Interviewer: A glycine sits within a helix of our target, a YfcL family protein from Alteromonadaceae, leaving a spot with no side chain among bulkier neighbours. The target sequence is: MLPPAAAPQSVVEKIAKIESALDDVVNHGSDDELFIASYLQGHFAVEARQLEMQENATITLLDEKMQESLQQAFANNELEGDDAARVSALWAKLMSESR

The binder is a nanobody, numbered sequentially rather than by an antibody scheme, and it starts as: QVQLQESGGGLVQPGGSLRLSCAASGDVVEIHMAGWYRQAPGHQRELVAVKLNDRHALYTESVKGRFTISRDNARKMVYLQMNSLKPEDTAVYYCNAYLFVLEGGLVAPRSYWGQGTQVTVSS

Co-folded model of the target and the binder:
């Protein structure tokens, strides 16, 4: 039984673009970029998978869910130094590209 | 209950080798990122190695070329092969992993620490 594709096409396309951008950083980035992108990639994979199953999905909702997931992780002191800021900056960059 | 458990530590002579293992148990779907940290008495815990994905790992400078991190998602294991051991490698080694776990039927990304395993390199 295949799960239904519920989210609007524009959201599915944005998710796919973000996946590709993260893959590119992981494959071609510097060591610092790899760590930041890999961290963000884990959070994104969980949130994007869930959002694709929702008929009411929007790009705004994607951003809200990602911010919640990252802020919870940052509050747990999972990252050191300025890595949290760098993760947030990468996410903001990805959200600003290809609306 | 999700847990990480290290094993494989011990006493070894300089130049020797050890292989550390870290087993993830409980409702674990996948190991996303995993690493090894170490702490010697009187020092802060420091990163040794982190496995980011199937292709990439990062190492602290003092262990490059001597240590290799790997993971096996089928078995939910993380490994650290330590070769050419030196007295300065003496420490408690801790596993840290970002896991995708099941919570209430949903997958969630969670970070866990093991209890540590002692490595002692001495003549």
């Amino acid at each position: 039984m295949l799960p239904p594709a519920a989210a609007p096409q524009s959201v599915v396309e944005k998710i796919a673009k973000i996946e590709s951008a993260l893959d590119d950083v992981v494959n071609h980035g510097s060591d610092d970029e790899l760590f930041i992108a890999s961290y963000l990639q884990g959070h994104f994979a969980v949130e994007a998978r869930q959002l694709e199953m929702q008929e009411n999905a929007t790009i705004t909702l994607l951003d809200e869910k990602m911010q919640e997931s990252l802020q919870q992780a940052f509050a747990n002191n999972e990252l050191e130094g300025d890595d949290a800021a760098r993760v947030s900056a990468l996410w903001a960059k990805l959200m600003s590209e290809s609306r | 209950q999700v847990q990480l458990q290290e094993s494989g530590g011990g006493l070894v002579q300089p130049g020797g080798s050890l292989r550390l293992s870290c087993a993830a148990s409980g409702d674990v779907v996948e190991i996303h990122m995993a690493g090894w940290y170490r702490q010697a008495p009187g020092h802060q815990r420091e990163l040794v190695a982190v496995k980011l994905n199937d292709r990439h790992a990062l190492y602290t400078e003092s262990v490059k070329g001597r240590f290799t991190i790997s993971r096996d998602n089928a078995r939910k294991m993380v490994y650290l092969q330590m070769n050419s051991l030196k007295p300065e490698d003496t420490a408690v080694y801790y596993c840290n992993a970002y896991l995708f776990v099941l919570e209430g039927g949903l997958v969630a990304p969670r970070s866990y620490w093991g209890q540590g395993t002692q490595v002692t390199v001495s003549s």

How should we read the results?

Designer: Every structure and every verdict on binding here comes from computation, not experiment. The starting design has no reliable pose on the target, so there are no initial contacts to describe. Each variant is built from the best design so far and compared with it.

Interviewer: What does L52H+Y98F do?

Designer: It is predicted to be deleterious. CDR2 trades a leucine for a more polar ring, and a CDR3 tyrosine loses its hydroxyl. The pose stays uncertain, so contacts cannot explain the decline.

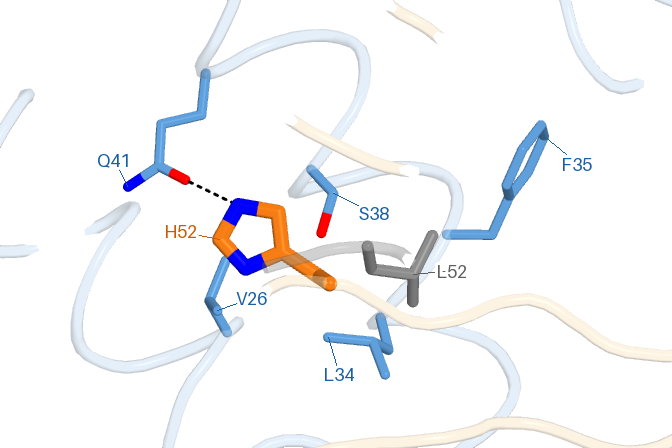
L52H near target L34, F35 and S38, with the old side chain gray, the new one orange and target residues blue. Throughout, dashed lines are the polar contacts of just the one model drawn; the text goes by what most predictions agree on, which may be fewer bonds.

Interviewer: And F100W+R110S, both in CDR3?

Designer: The pair is predicted to be deleterious. It enlarges an aromatic ring and removes a positive charge, without giving the nanobody a dependable placement.

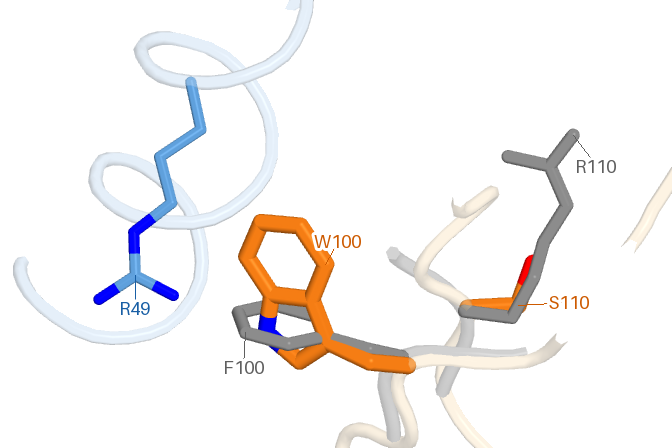
F100W+R110S with target R49, the old binder overlaid on the new pose.

Interviewer: How about H32S+L52Y?

Designer: The prediction is deleterious. A CDR1 histidine shrinks to serine while the CDR2 leucine grows into a tyrosine, and no trustworthy interface emerges.

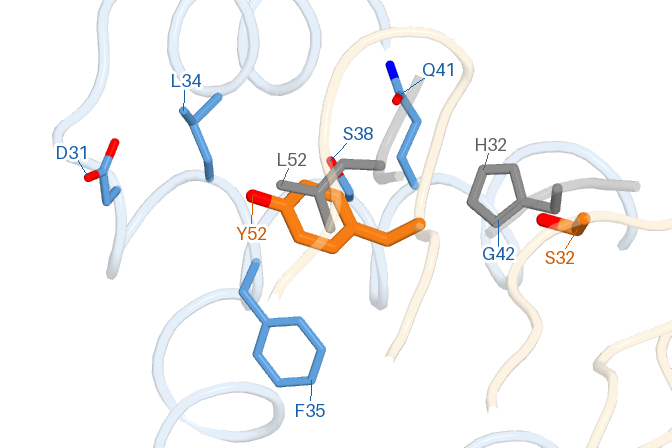
H32S+L52Y with target L34, F35, S38 and G42.

Interviewer: What happens with H56M+F100H?

Designer: That is predicted to be deleterious. CDR2 gains a flexible, nonpolar methionine and CDR3 a smaller ring that can hydrogen bond, but neither has a partner we can identify.

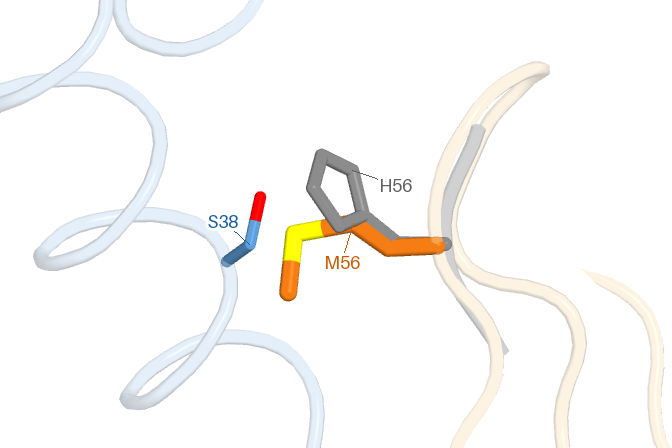
H56M with target S38, the old binder overlaid on the new pose.

Interviewer: Take L52I+L106W.

Designer: Together they are predicted to be deleterious. Isoleucine only moves a branch in the CDR2 side chain, whereas tryptophan adds considerable bulk to CDR3. With the pose unresolved, I cannot apportion the loss.

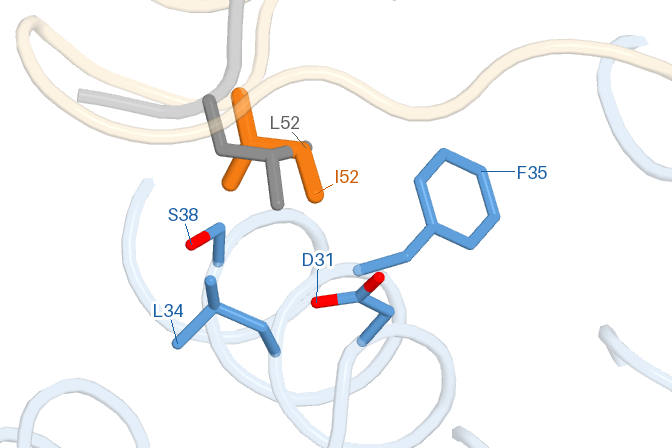
L52I with target D31, L34, F35 and S38.

Interviewer: What about H56I+Y98R?

Designer: It comes out deleterious in the prediction. CDR2 becomes more hydrophobic and CDR3 swaps a ring for a positive charge, with no credible contacts resulting.

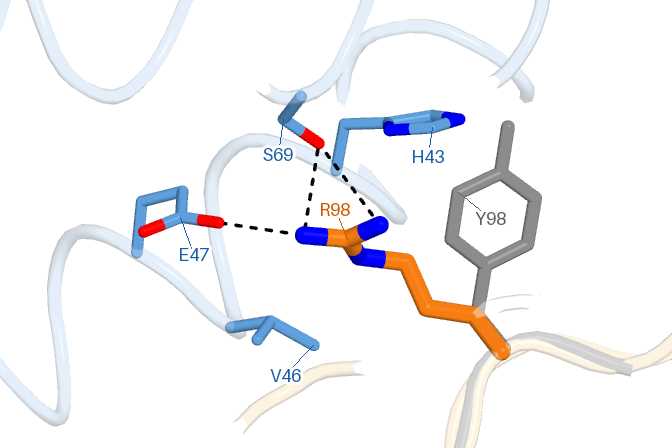
Y98R with target H43, V46 and E47, the old binder overlaid on the new pose.

Interviewer: How does F100Y+S111I fare?

Designer: It is predicted to be neutral. CDR3 gains a hydroxyl at 100 and exchanges one for a hydrophobic branch at 111. The edits could be harmless or could cancel; the pose remains uncertain and the starting design stays.

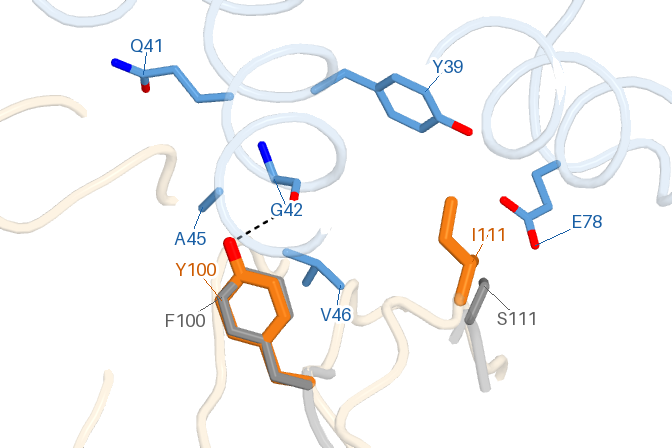
F100Y+S111I with target Y39, G42, V46 and E78.

Interviewer: And F100H+P109H?

Designer: Those two CDR3 histidines are predicted to be deleterious. Replacing proline can loosen a loop, but without a firm pose that is only general chemistry.

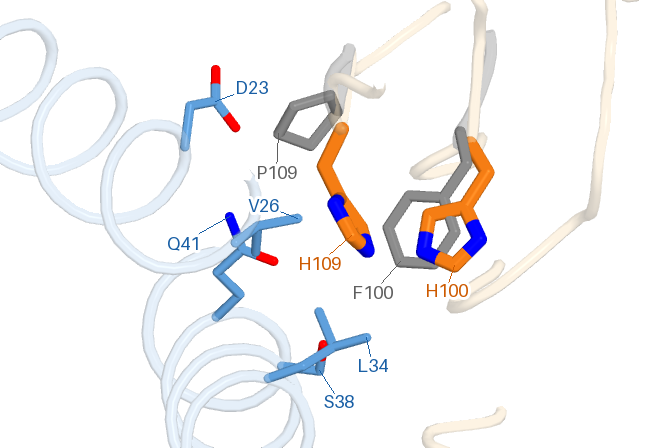
F100H+P109H with target V26, L34 and S38, the old binder overlaid on the new pose.

Interviewer: What does N53V+P109V give?

Designer: A deleterious prediction. Valine replaces both a polar CDR2 amide and the CDR3 proline, and the nanobody's position is still undefined.

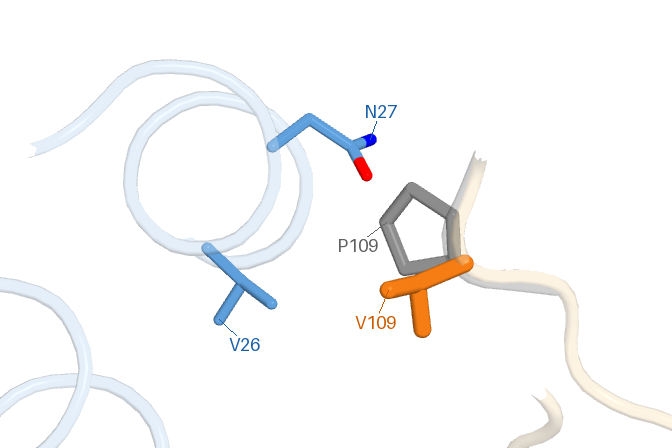
P109V with target V26 and N27, the old binder overlaid on the new pose.

Interviewer: How about N53M+L106E?

Designer: This variant is predicted to be deleterious. It makes CDR2 less polar and adds a negative charge to CDR3. No reliable contacts tell us which matters.

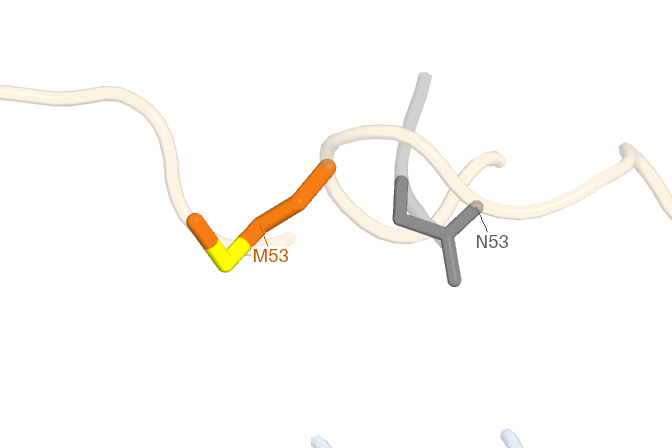
N53M, the old binder overlaid on the new pose, with no target residue close enough to draw.

Interviewer: What if L52I and Y98R come together, as L52I+Y98R?

Designer: The combination is predicted to be deleterious, again without a settled pose. Both variants with arginine at CDR3 position 98 lose ground, although each carries another edit.

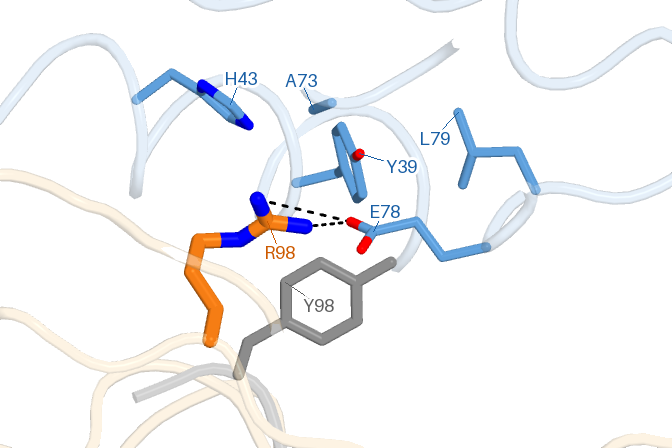
Y98R with target Y39, H43 and E78.

Interviewer: And H56F+S111Q?

Designer: They are predicted to be deleterious. A nonpolar ring in CDR2 and a longer polar side chain in CDR3 leave the interface as uncertain as before.

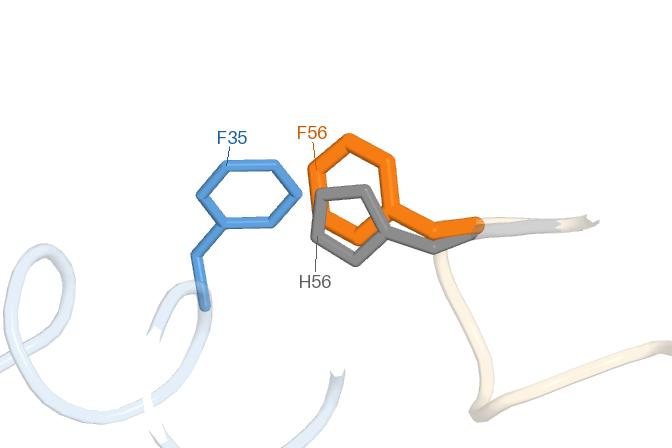
H56F with target F35, the old binder overlaid on the new pose.

Interviewer: What comes of H32K+R110G?

Designer: The predicted effect is deleterious. A positive charge enters CDR1 and another leaves CDR3, where glycine adds flexibility. There is no convincing pose to interpret, and the starting design remains the best design so far.

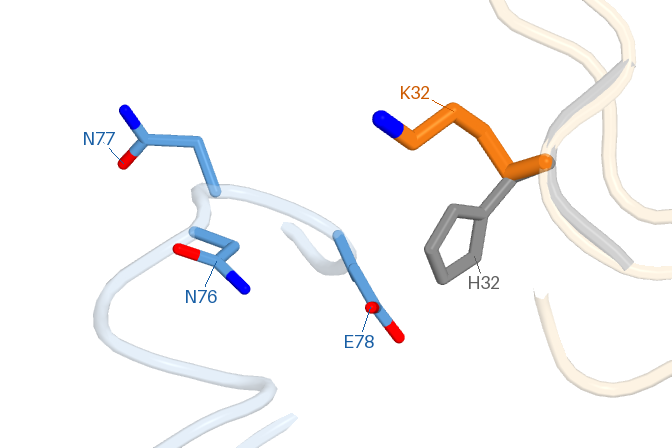
H32K with target N76, N77 and E78, the old binder overlaid on the new pose.

Interviewer: What about Y98F+F100Y?

Designer: It is predicted to be strongly beneficial and becomes the best design so far. In effect, a hydroxyl moves from one CDR3 ring to another, and a defined pose appears. The binder's F98 lies against target Y39, G42 and H43. Its Y100 rests on target G42 and V46 and hydrogen bonds to the backbone of G42.

That is the helical glycine. Having no side chain, it lets rings come close to the helix backbone. A plausible reading is that 98 suits a nonpolar ring, while 100 benefits from a polar group that can reach that backbone. Each edit appeared earlier with a different partner and brought no gain, so neither gets sole credit.

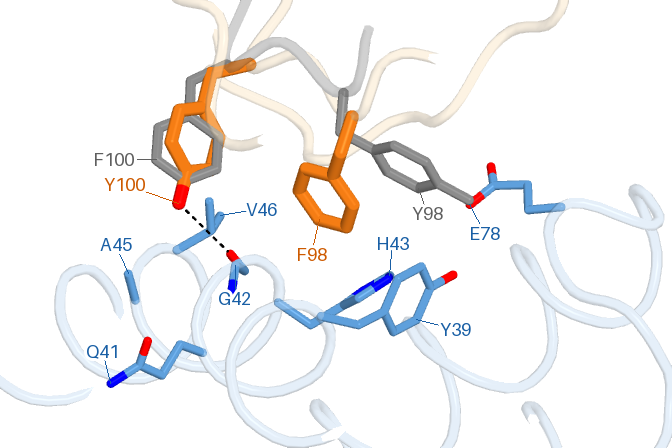
Y98F+F100Y with target Y39, G42, H43 and V46.

Interviewer: From there, what does F98Y+S111Q do?

Designer: It is predicted to be strongly deleterious. Beforehand, the binder's F98 packs against target Y39, G42 and H43, while S111 touches target E78 and hydrogen bonds to it through the binder's backbone. Afterwards, the pose is no longer reliable. The restored hydroxyl at 98 may be hard to accommodate in close packing, but glutamine at 111 could also be responsible.

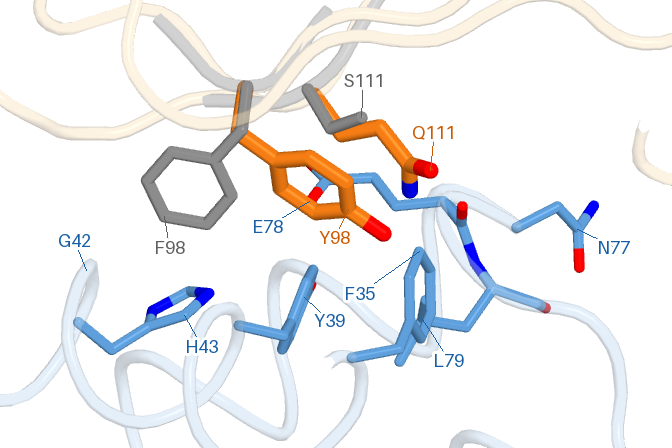
F98Y+S111Q with target Y39, G42, H43 and E78, the variant overlaid on the earlier design's pose.

Interviewer: And F98W+Y100F?

Designer: The prediction is strongly deleterious, and the defined pose disappears. Tryptophan may be too large for the space F98 occupies beside target Y39 and H43. Phenylalanine at 100 also lacks the hydroxyl with which Y100 can bond to the backbone of target G42. Either change could account for the loss.

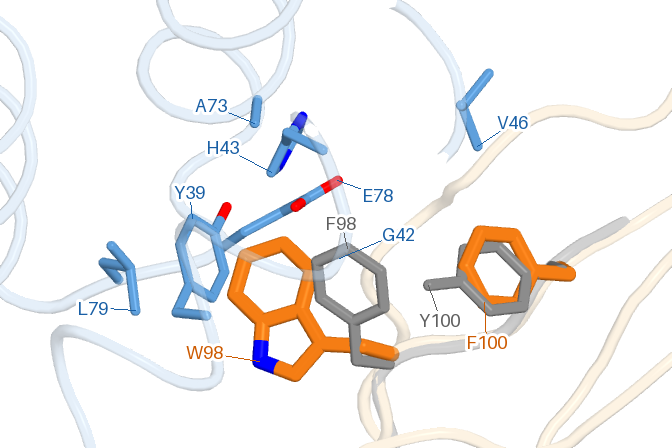
F98W+Y100F with target Y39, G42, H43 and V46, the variant overlaid on the earlier design's pose.

Interviewer: How does F98V+P109F turn out?

Designer: It is predicted to be strongly deleterious. Where F98 meets target Y39, G42 and H43, the short valine only grazes Y39. At 109, proline touches target H43 and V46, whereas phenylalanine covers Y39, G42 and H43, the residues F98 had contacted. Meanwhile, the binder's H32 and Y100 both lose their hydrogen bonds to the G42 backbone.

So a ring supplied from 109 does not appear to substitute for the one at 98, though the edits are not separated. We keep the Y98F+F100Y design.

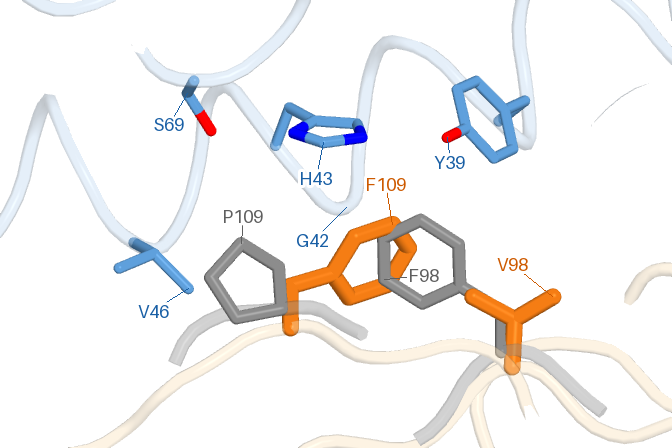
F98V+P109F with target Y39, G42, H43 and V46.

Interviewer: What is the result of L52I+S111M?

Designer: It is predicted to be beneficial, and both edits are carried forward. In CDR2, isoleucine contacts the same target residues as leucine: L34, F35 and S38. In CDR3, methionine keeps the contact and backbone hydrogen bond with target E78 and also reaches Y39. Its long, flexible, nonpolar side chain is well suited to lying against an aromatic ring.

Elsewhere, the binder's H32 exchanges its hydrogen bond to the G42 backbone for one to target S38. Binder L58 picks up target L34, while binder V50 loses F35. The added packing on Y39 is a reasonable explanation, but the new shape at 52 may contribute as well.

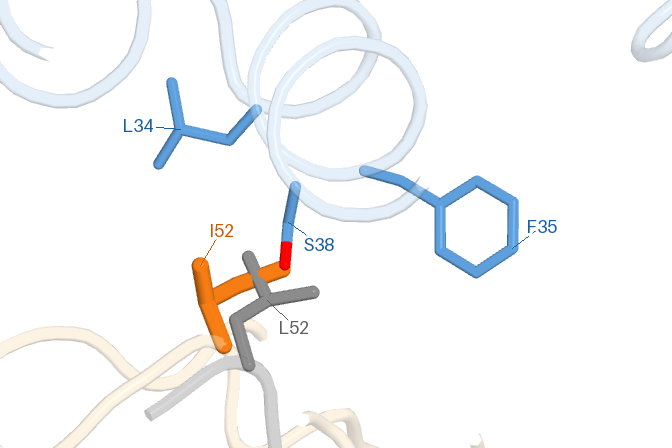
L52I with target L34, F35 and S38.

Interviewer: And Y100H+P109F?

Designer: This pair is predicted to be beneficial and is kept. Histidine at 100 gives up tyrosine's contact with target V46 but still sits on G42 and hydrogen bonds to its backbone. At 109, proline's contacts with H43 and V46 give way to phenylalanine's with Y39, G42 and H43. The binder's F98 gains target F35 and releases G42, while I52 stops packing on S38 and L58 leaves L34.

P109F was deleterious in the prediction alongside F98V, and histidine at 100 was part of two poorer variants of the starting design. Context evidently matters. My inference is that F109 complements F98, with the smaller H100 perhaps making room while preserving the hydrogen bond.

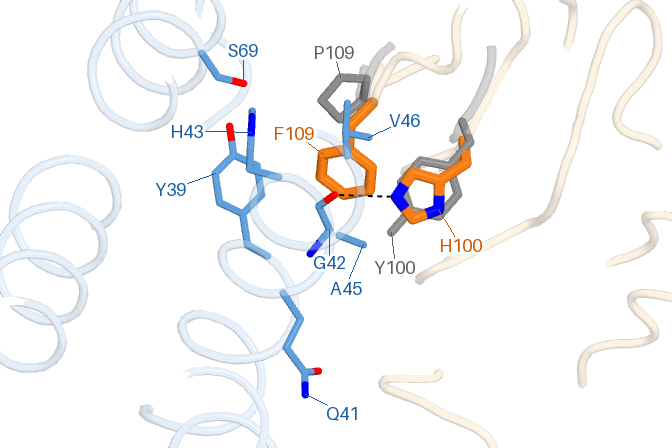
Y100H+P109F with target Y39, G42, H43 and V46.

Interviewer: Which design is best overall?

Designer: That one, which differs from the start by L52I+Y98F+F100H+P109F+S111M. It is predicted to be far better than the starting design, and its modelled interface is confident. Its sequence is: QVQLQESGGGLVQPGGSLRLSCAASGDVVEIHMAGWYRQAPGHQRELVAVKINDRHALYTESVKGRFTISRDNARKMVYLQMNSLKPEDTAVYYCNAFLHVLEGGLVAFRMYWGQGTQVTVSS

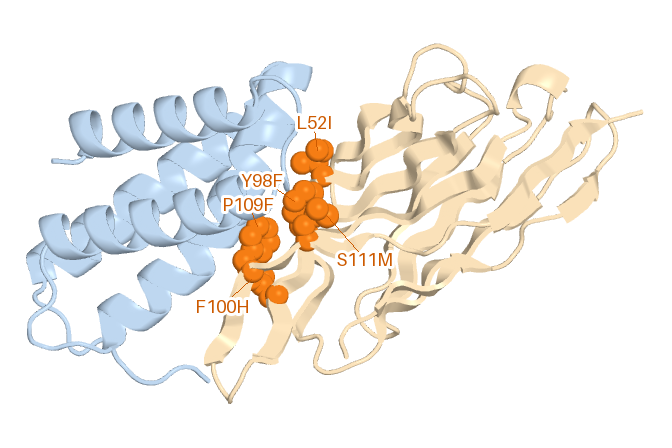
The whole final complex, with the target pale blue, the binder pale orange and side chains that differ from the start as orange spheres.

Interviewer: What does this target want from a binder?

Designer: The predictions favor nonpolar cover along the helical face running through target L34, F35, Y39, G42 and H43. The binder's F98 packs against F35 and Y39, and F109 against Y39, G42 and H43. Aliphatic side chains complete the patch, with M33 on F35, S38 and Y39, and I52 on L34 and F35.

They also favor hydrogen bonding beside that packing. Position 100 does best with a ring that can bond to the G42 backbone, histidine or tyrosine. The binder's H32 bonds to target S38, including its backbone, and lies against Q41 and G42, while the backbone of I52 also bonds to S38. At the edges, M111 packs against the target's loop residue E78 and bonds to it through its own backbone, H56 touches N27 and L34, and L58 touches D31.

The predictions argue against replacing F98 with something smaller, larger or more polar, and against removing the hydrogen bonding group at 100. All of this rests on paired edits, so what they favor most clearly is the combination: close aromatic packing around target Y39 and G42, with polar groups placed to reach the helix backbone.